User: The target is Transglycosylase SLT domain-containing protein.

Target sequence: MDQLLTLPISPRDFVDKIVAPALALLPDAMDTPQARVMLTAIALQESALNARRQMPTGPARGLLQFEEGTRASRGGVWGVYLHEASRFWLDRLCRARGVPFAPREIWSALETDDVLAAGVARLLLFTDPRRLPAIHDTNGAWDLYARTWRPGKPHPTKWPDNHRRARQAAGVTDQP

Starting binder sequence: MRILSKFELDSQDEIKALEQMIEELREDLKDPGLSPERRKYAEKGIKYFEKRIAKIREEMEEYRKKQ

Computed backbone of the complex, before any changes:
Amino acid sequence: MDQLLTLPISPRDFVDKIVAPALALLPDAMDTPQARVMLTAIALQESALNARRQMPTGPARGLLQFEEGTRASRGGVWGVYLHEASRFWLDRLCRARGVPFAPREIWSALETDDVLAAGVARLLLFTDPRRLPAIHDTNGAWDLYARTWRPGKPHPTKWPDNHRRARQAAGVTDQP
Amino acid sequence: MRILSKFELDSQDEIKALEQMIEELREDLKDPGLSPERRKYAEKGIKYFEKRIAKIREEMEEYRKKQ
């Protein structure tokens, strides 16, 4: 039974104690420096690592701020659930986390399971057919984030600093 | 033999990663306890990744023609 880290979570703790365990539950090929940077940058952008539900209100849950979505929209958790690239791995992740394999149940669990949240987020990124941006490609990373999370209020001015902080947390220097 | 560009090296690495994903799905398919529904989605995943690999190889071929 996993205990929740106290908010706010440092970016380094997020990488070491949440992202690394989540990626260990997915195929080895999904764990790359680029994936660790992307997940951390998105979490900083979406929640500042300081909220597990949409503040002050709304349907997003977990540090990566997933909505449930719908079968028709194929957004949010539903998108990961339906996509051929991710569905088998999402089922396996849910079994490893003890979560019923249904979009409503997965979405509900995101508020109390950070490892699940990071795993679902990695799978969402994997549904995009292009390879992950290079670790210093801040603009490419923004484009992928915008394409996959489709934020209603994107706040692009915060992204360069969040991406830089994510690189530092993952052990990547600013010198390529 | 010629020196491969960063694009070509990255594309080869992506193909290798997708091939590893396919191999892992095939190993999971060997489990006799795998439900029919999970087997169906594993098989669909393999076909999806095979299509991705074919697309990447097509892009690499087009890149080489422009060099």
């Amino acid at each position: 039974m996993d205990q929740l880290l106290t908010l706010p979570i440092s970016p380094r703790d997020f990488v070491d104690k949440i992202v690394a365990p989540a990626l260990a539950l997915l195929p080895d090929a999904m764990d790359t420096p680029q994936a660790r940077v992307m997940l951390t940058a998105i979490a900083l952008q979406e929640s500042a690592l300081n909220a597990r539900r949409q503040m002050p209100t709304g349907p997003a849950r977990g540090l990566l701020q997933f909505e449930e979505g719908t079968r028709a929209s194929r957004g949010g958790v539903w998108g990961v659930y339906l996509h051929e690239a991710s569905r088998f791995w999402l089922d396996r992740l849910c079994r490893a986390r003890g979560v019923p394999f249904a979009p409503r149940e997965i979405w509900s669990a995101l508020e109390t399971d950070d490892v699940l949240a990071a795993g679902v987020a990695r799978l969402l990124l994997f549904t995009d057919p292009r390879r992950l941006p290079a670790i210093h490609d801040t603009n490419g990373a923004w484009d992928l984030y915008a394409r996959t999370w489709r934020p209603g209020k994107p706040h692009p001015t915060k992204w360069p600093d969040n991406h830089r902080r994510a690189r530092q947390a993952a052990g990547v220097t600013d010198q390529p | 033999m010629r020196i491969l560009s960063k694009f070509e090296l990255d594309s080869q690495d992506e193909i290798k990663a997708l091939e590893q994903m396919i191999e892992e799905l095939r190993e999971d398919l060997k489990d006799p306890g795998l439900s029919p529904e999970r087997r169906k989605y594993a098989e669909k995943g393999i076909k999806y990744f095979e299509k991705r690999i074919a697309k990447i190889r097509e892009e690499m071929e087009e890149y080489r023609k422009k060099q």

Advisor: The structures and binding effects discussed here, however plausible, are computed rather than measured.

User: Will L18F and E24Y let the binder engage the target more strongly?

Advisor: No, the prediction is far less strongly. On the binder's first helix, F18 improves on leucine's faint contact with target F126. But Y24 lies against target F88, abandoning glutamate's contacts with P27, W89 and R92, and binder D28 also loses its salt bridge to target R92. The two rings may be too bulky here. The starting design remains the reference.

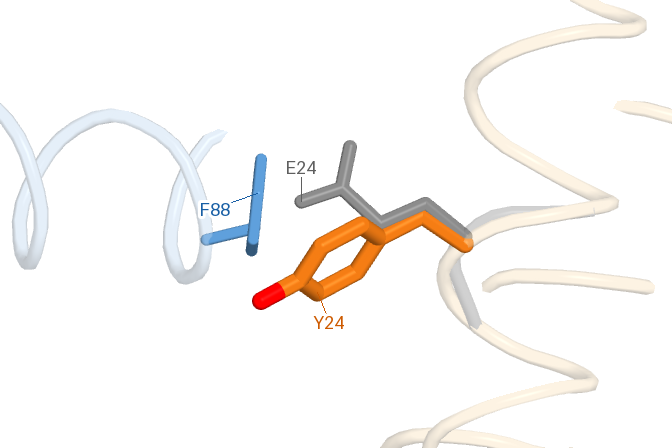
E24Y near target F88, with the old binder overlaid on the new pose, the old side chain gray, the new orange and target residues blue. These views use one predicted model apiece and draw its polar contacts as dashes; the text follows the consensus of the predictions, so the two can differ.

User: Are F7Y and Y48Q tolerated without loss of affinity?

Advisor: No, predicted affinity falls sharply. Binder Y7 only grazes target R131. On the second helix, Y48 covers target H83, E84 and A85, whereas glutamine keeps just A85, suggesting that this patch suits a broad ring.

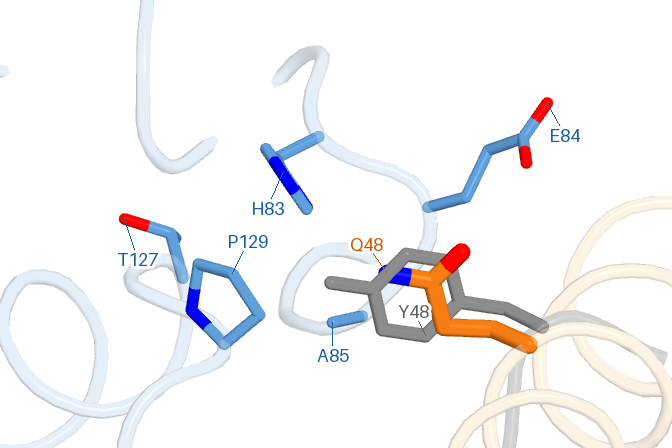
Y48Q with target H83, E84 and A85.

User: True or false: relative to the reference, A17W, Y48R and R52Y would favor binding.

Advisor: False; they are predicted to disfavor it strongly. The candidate has no reliable pose, so its contacts are unknown. It replaces the binder's Y48 ring and the arginine that hydrogen-bonds to target P129's backbone, while adding bulk near target A29. Any of these could matter.

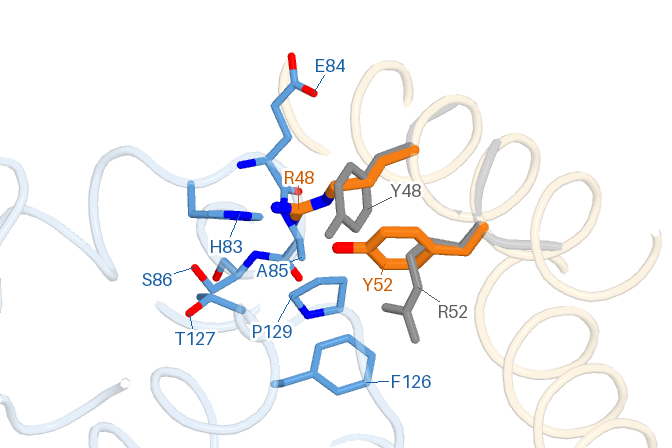
Y48R and R52Y overlaid on the reference pose, near target H83, E84, A85 and P129.

User: Will R52M and E59A strengthen binding?

Advisor: No, predicted binding is about the same, and the reference stays. Binder M52 loses the hydrogen bond to target P129 and only brushes it, so that bond appears dispensable. Binder position 59 makes no lasting contact either way.

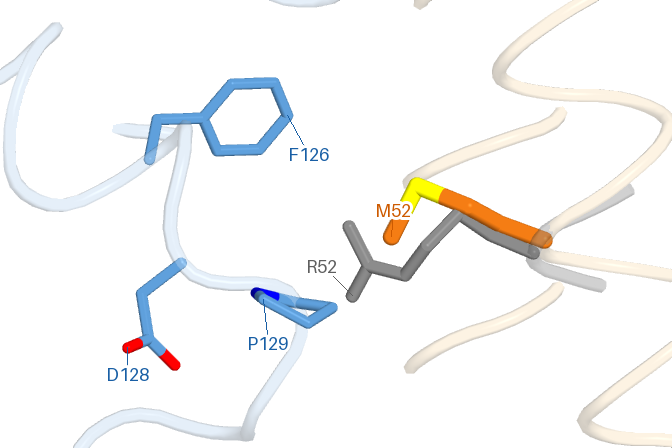
R52M with target F126, D128 and P129.

User: Can the binder take E14D, K44Q and Y48R without losing affinity?

Advisor: No, a large loss is predicted, with no dependable pose. In the reference, binder E14 rests on target R131 and K44 skims target E84. Shortening E14 may hurt, though replacing Y48 is a recurring suspect.

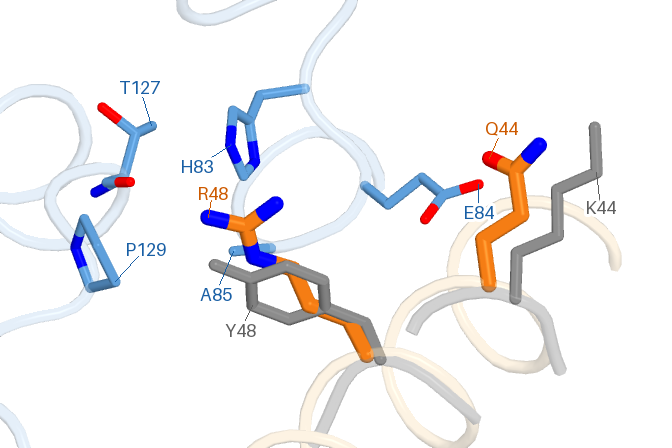
Y48R and K44Q overlaid on the reference pose, near target H83, E84 and A85.

User: True or false: R38V with G45N would favor binding.

Advisor: False; modelled binding is much weaker, and the placement is uncertain. Valine cannot reproduce binder R38's salt bridge with target D91. Binder G45 lies close to target E84, where a side chain may not fit.

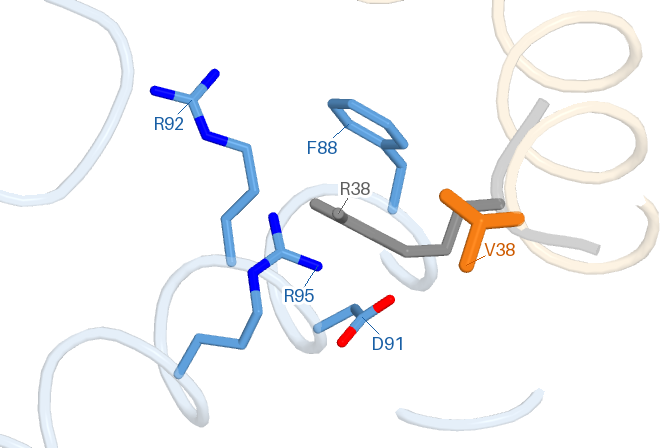
R38V with target F88, D91, R92 and R95.

User: Will Y41E and G45K give a tighter hold on the target?

Advisor: No, a far looser one is expected, again without a trustworthy pose. Binder Y41 normally leans on target R87. Both new charges look complementary, to target R87 and E84, but losing the ring or crowding the glycine site may outweigh that.

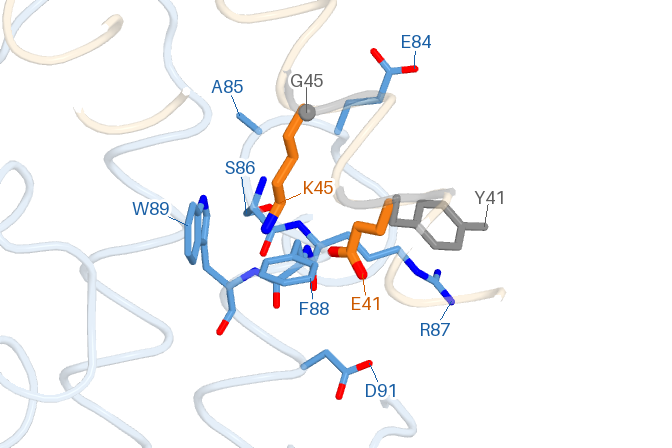
Y41E and G45K overlaid on the reference pose, near target E84, R87 and F88.

User: Are D10E and A17F tolerated?

Advisor: Yes, and predicted affinity even improves, making this candidate the reference. Binder E10 keeps its contact with target R131 and adds a hydrogen bond through its own backbone. Where alanine scarcely reaches target A29, F17 packs against both A29 and F126, plausibly filling a nonpolar gap. Binder L34 and Y41 also gain contact with target F88, although binder E37 loses its salt bridge to target R87. Neither substitution can be credited alone.

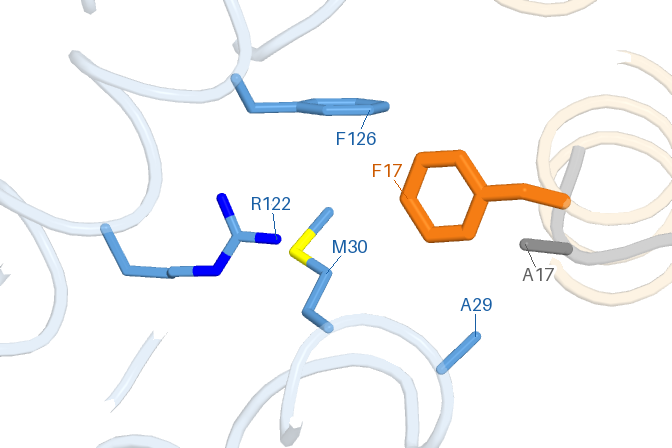
A17F with target A29, M30, R122 and F126.

User: True or false: relative to this reference, Q20L and R52E would favor binding.

Advisor: False; they are predicted to weaken it greatly, and the pose shifts. Binder position 20 loses its light touch on target A29, and position 52 leaves target P129. Since the M52 candidate holds up, the new negative charge or L20 seems a likelier cause than the missing hydrogen bond.

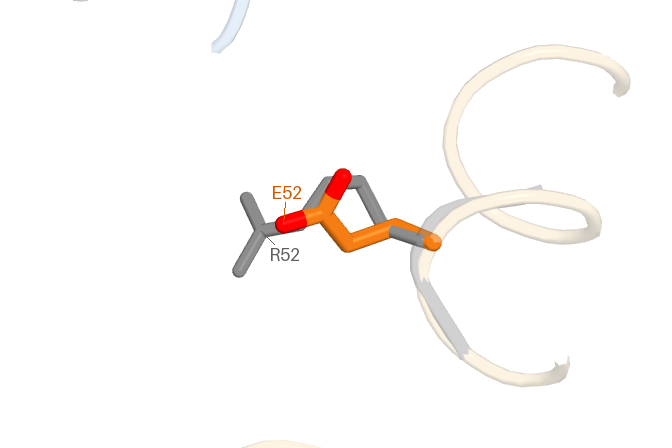
R52E with the old binder overlaid on the new pose and no target residue near enough to draw.

User: Will Y41W and K51R let the binder engage more strongly?

Advisor: Yes, more strongly by prediction, and both carry forward. Binder Y41 hydrogen-bonds to target R87 and contacts R87, F88 and F101; tryptophan instead lies against E84 and R87. Binder R51 forms a salt bridge with target E84, where lysine has no stable contact, and binder E37 regains its bridge to target R87. The broader ring and added charge pairs may both help.

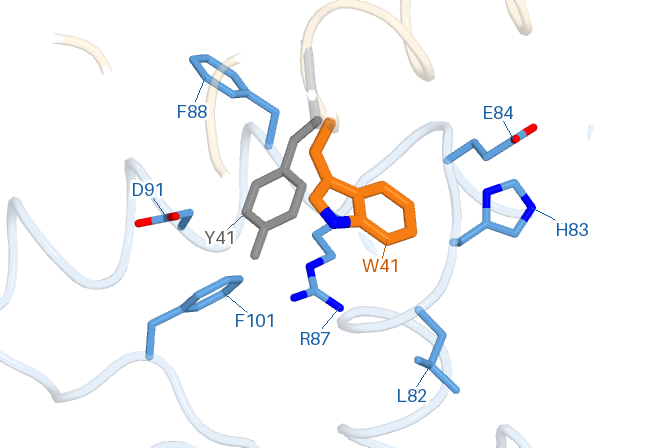
Y41W with target E84, R87, F88 and F101.

User: Is affinity preserved with F17L and L25M?

Advisor: No, predicted affinity drops. Binder L17 keeps target A29 but loses F126, while M25 touches target F88 and W89 just as leucine does. Binder L34 also slips off target F88. The shorter reach at position 17 is a plausible cause.

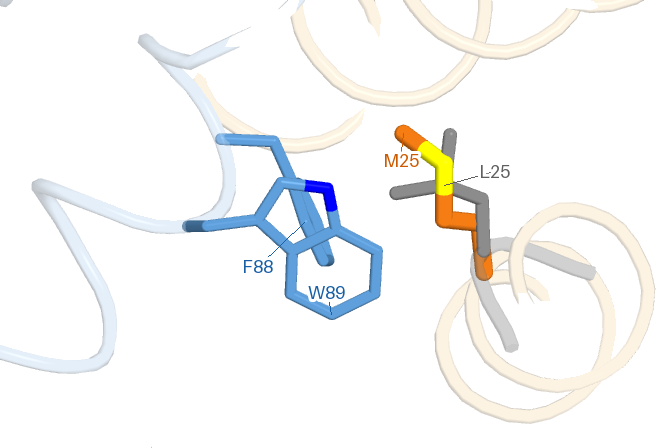
L25M with target F88 and W89.

User: True or false: W41M and Y48K would favor binding.

Advisor: False; computed binding is far weaker, with no clear pose. Both binder rings along the target's H83 to R87 stretch become flexible chains, which probably cover that surface less well.

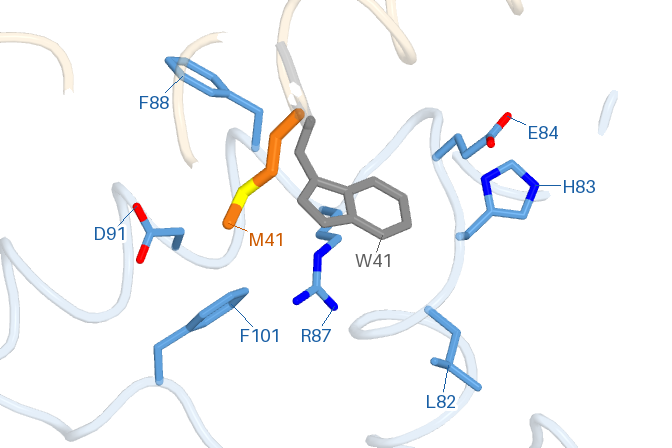
W41M with target E84, R87, F88 and F101.

User: Will E37L and R38V make binding stronger?

Advisor: No, it is predicted to be weaker. The binder gives up salt bridges from E37 to target R87 and from R38 to target D91, and E24 loses its bridge to target R92. Binder V38 reaches target F88 and removes a like-charge approach to R95, but that apparently does not compensate.

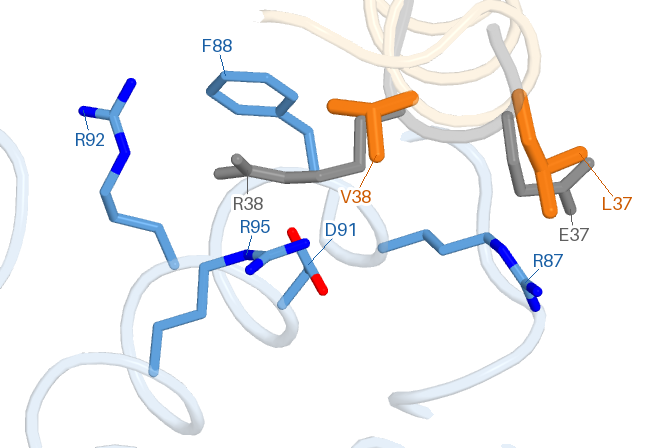
R38V and E37L with target R87, F88, D91 and R95.

User: Are A42M and Y48F tolerated?

Advisor: No, the predicted loss is large. Binder F48 keeps tyrosine's contacts with target H83, E84 and A85. However, M42 hardly meets target F88, against which alanine sits snugly, and binder L34 loses F88 too. Methionine may be too large, though the missing hydroxyl cannot be ruled out.

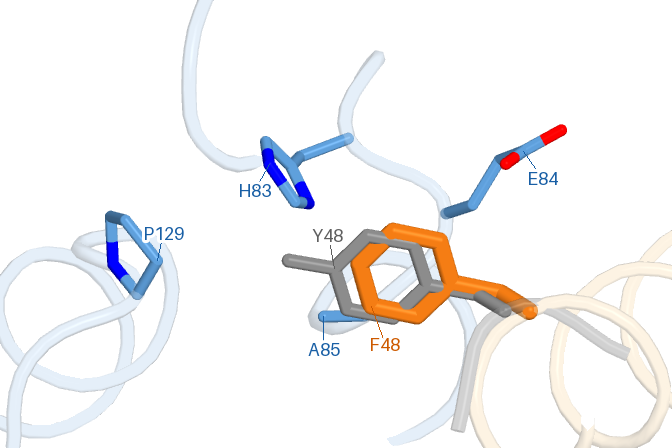
Y48F with target H83, E84, A85 and P129.

User: True or false: S11N, E24A and F49Y would favor binding.

Advisor: True, according to the prediction, and this candidate becomes the reference. Binder Y49 retains phenylalanine's packing on target A85 and F126, while adding hydrogen bonds to A85's backbone and to W89. Binder A24 still touches target P27 and W89, so its lost salt bridge to R92 seems expendable. Binder N11, like serine, makes no lasting contact, while F17 gains target M30 and Q20 settles on target A29. The new hydrogen bonds are an appealing explanation, but their effect is not isolated.

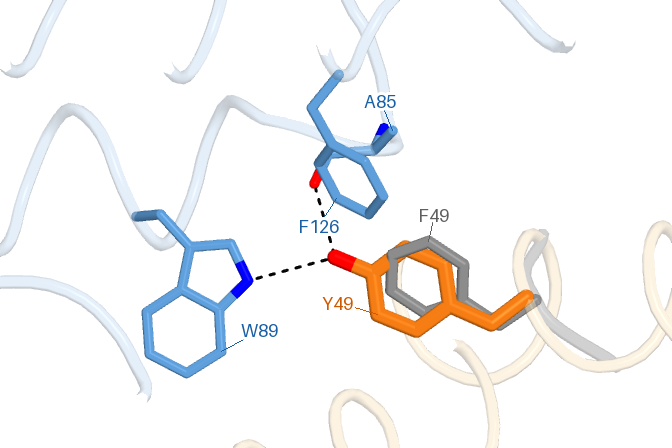
F49Y with target A85, W89 and F126.

User: Which design is best overall, and what does this target want?

Advisor: The best carries D10E, S11N, A17F, E24A, Y41W, F49Y and K51R. It has a confidently modelled interface and is predicted to bind far better than the start.

Final sequence: MRILSKFELENQDEIKFLEQMIEALREDLKDPGLSPERRKWAEKGIKYYERRIAKIREEMEEYRKKQ

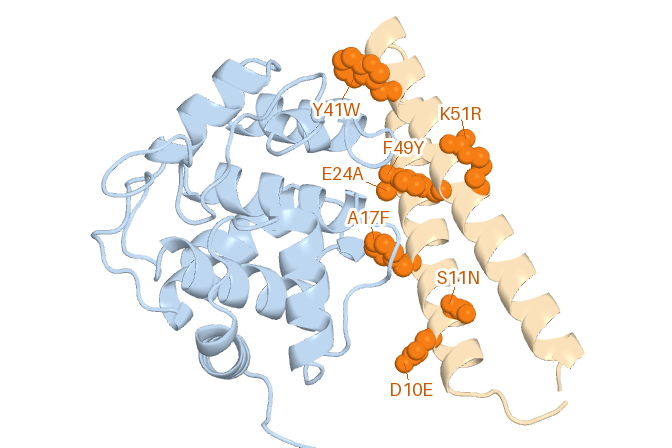
The final complex, with the target pale blue, the binder pale orange and side chains that differ from the start as orange spheres.

The predictions favor nonpolar packing from the binder's first helix: F17 on target A29, M30 and F126, M21 and a small A24 on target P27 and W89, and L25 on target F88 and W89. On the second helix they favor aromatics: W41 against target R87 and F88, Y48 over target H83 to A85, and Y49 hydrogen-bonding to target A85 and W89. Around these, binder E10, D28, R38 and R51 pair with target R131, R92, D91 and E84, respectively.

Because the substitutions come in groups, the cautions are inferences. The predictions argue against replacing binder Y48, removing the rings at 17 or 41, enlarging A42 or G45, or placing tyrosine at 24, valine at 38 or glutamate at 52.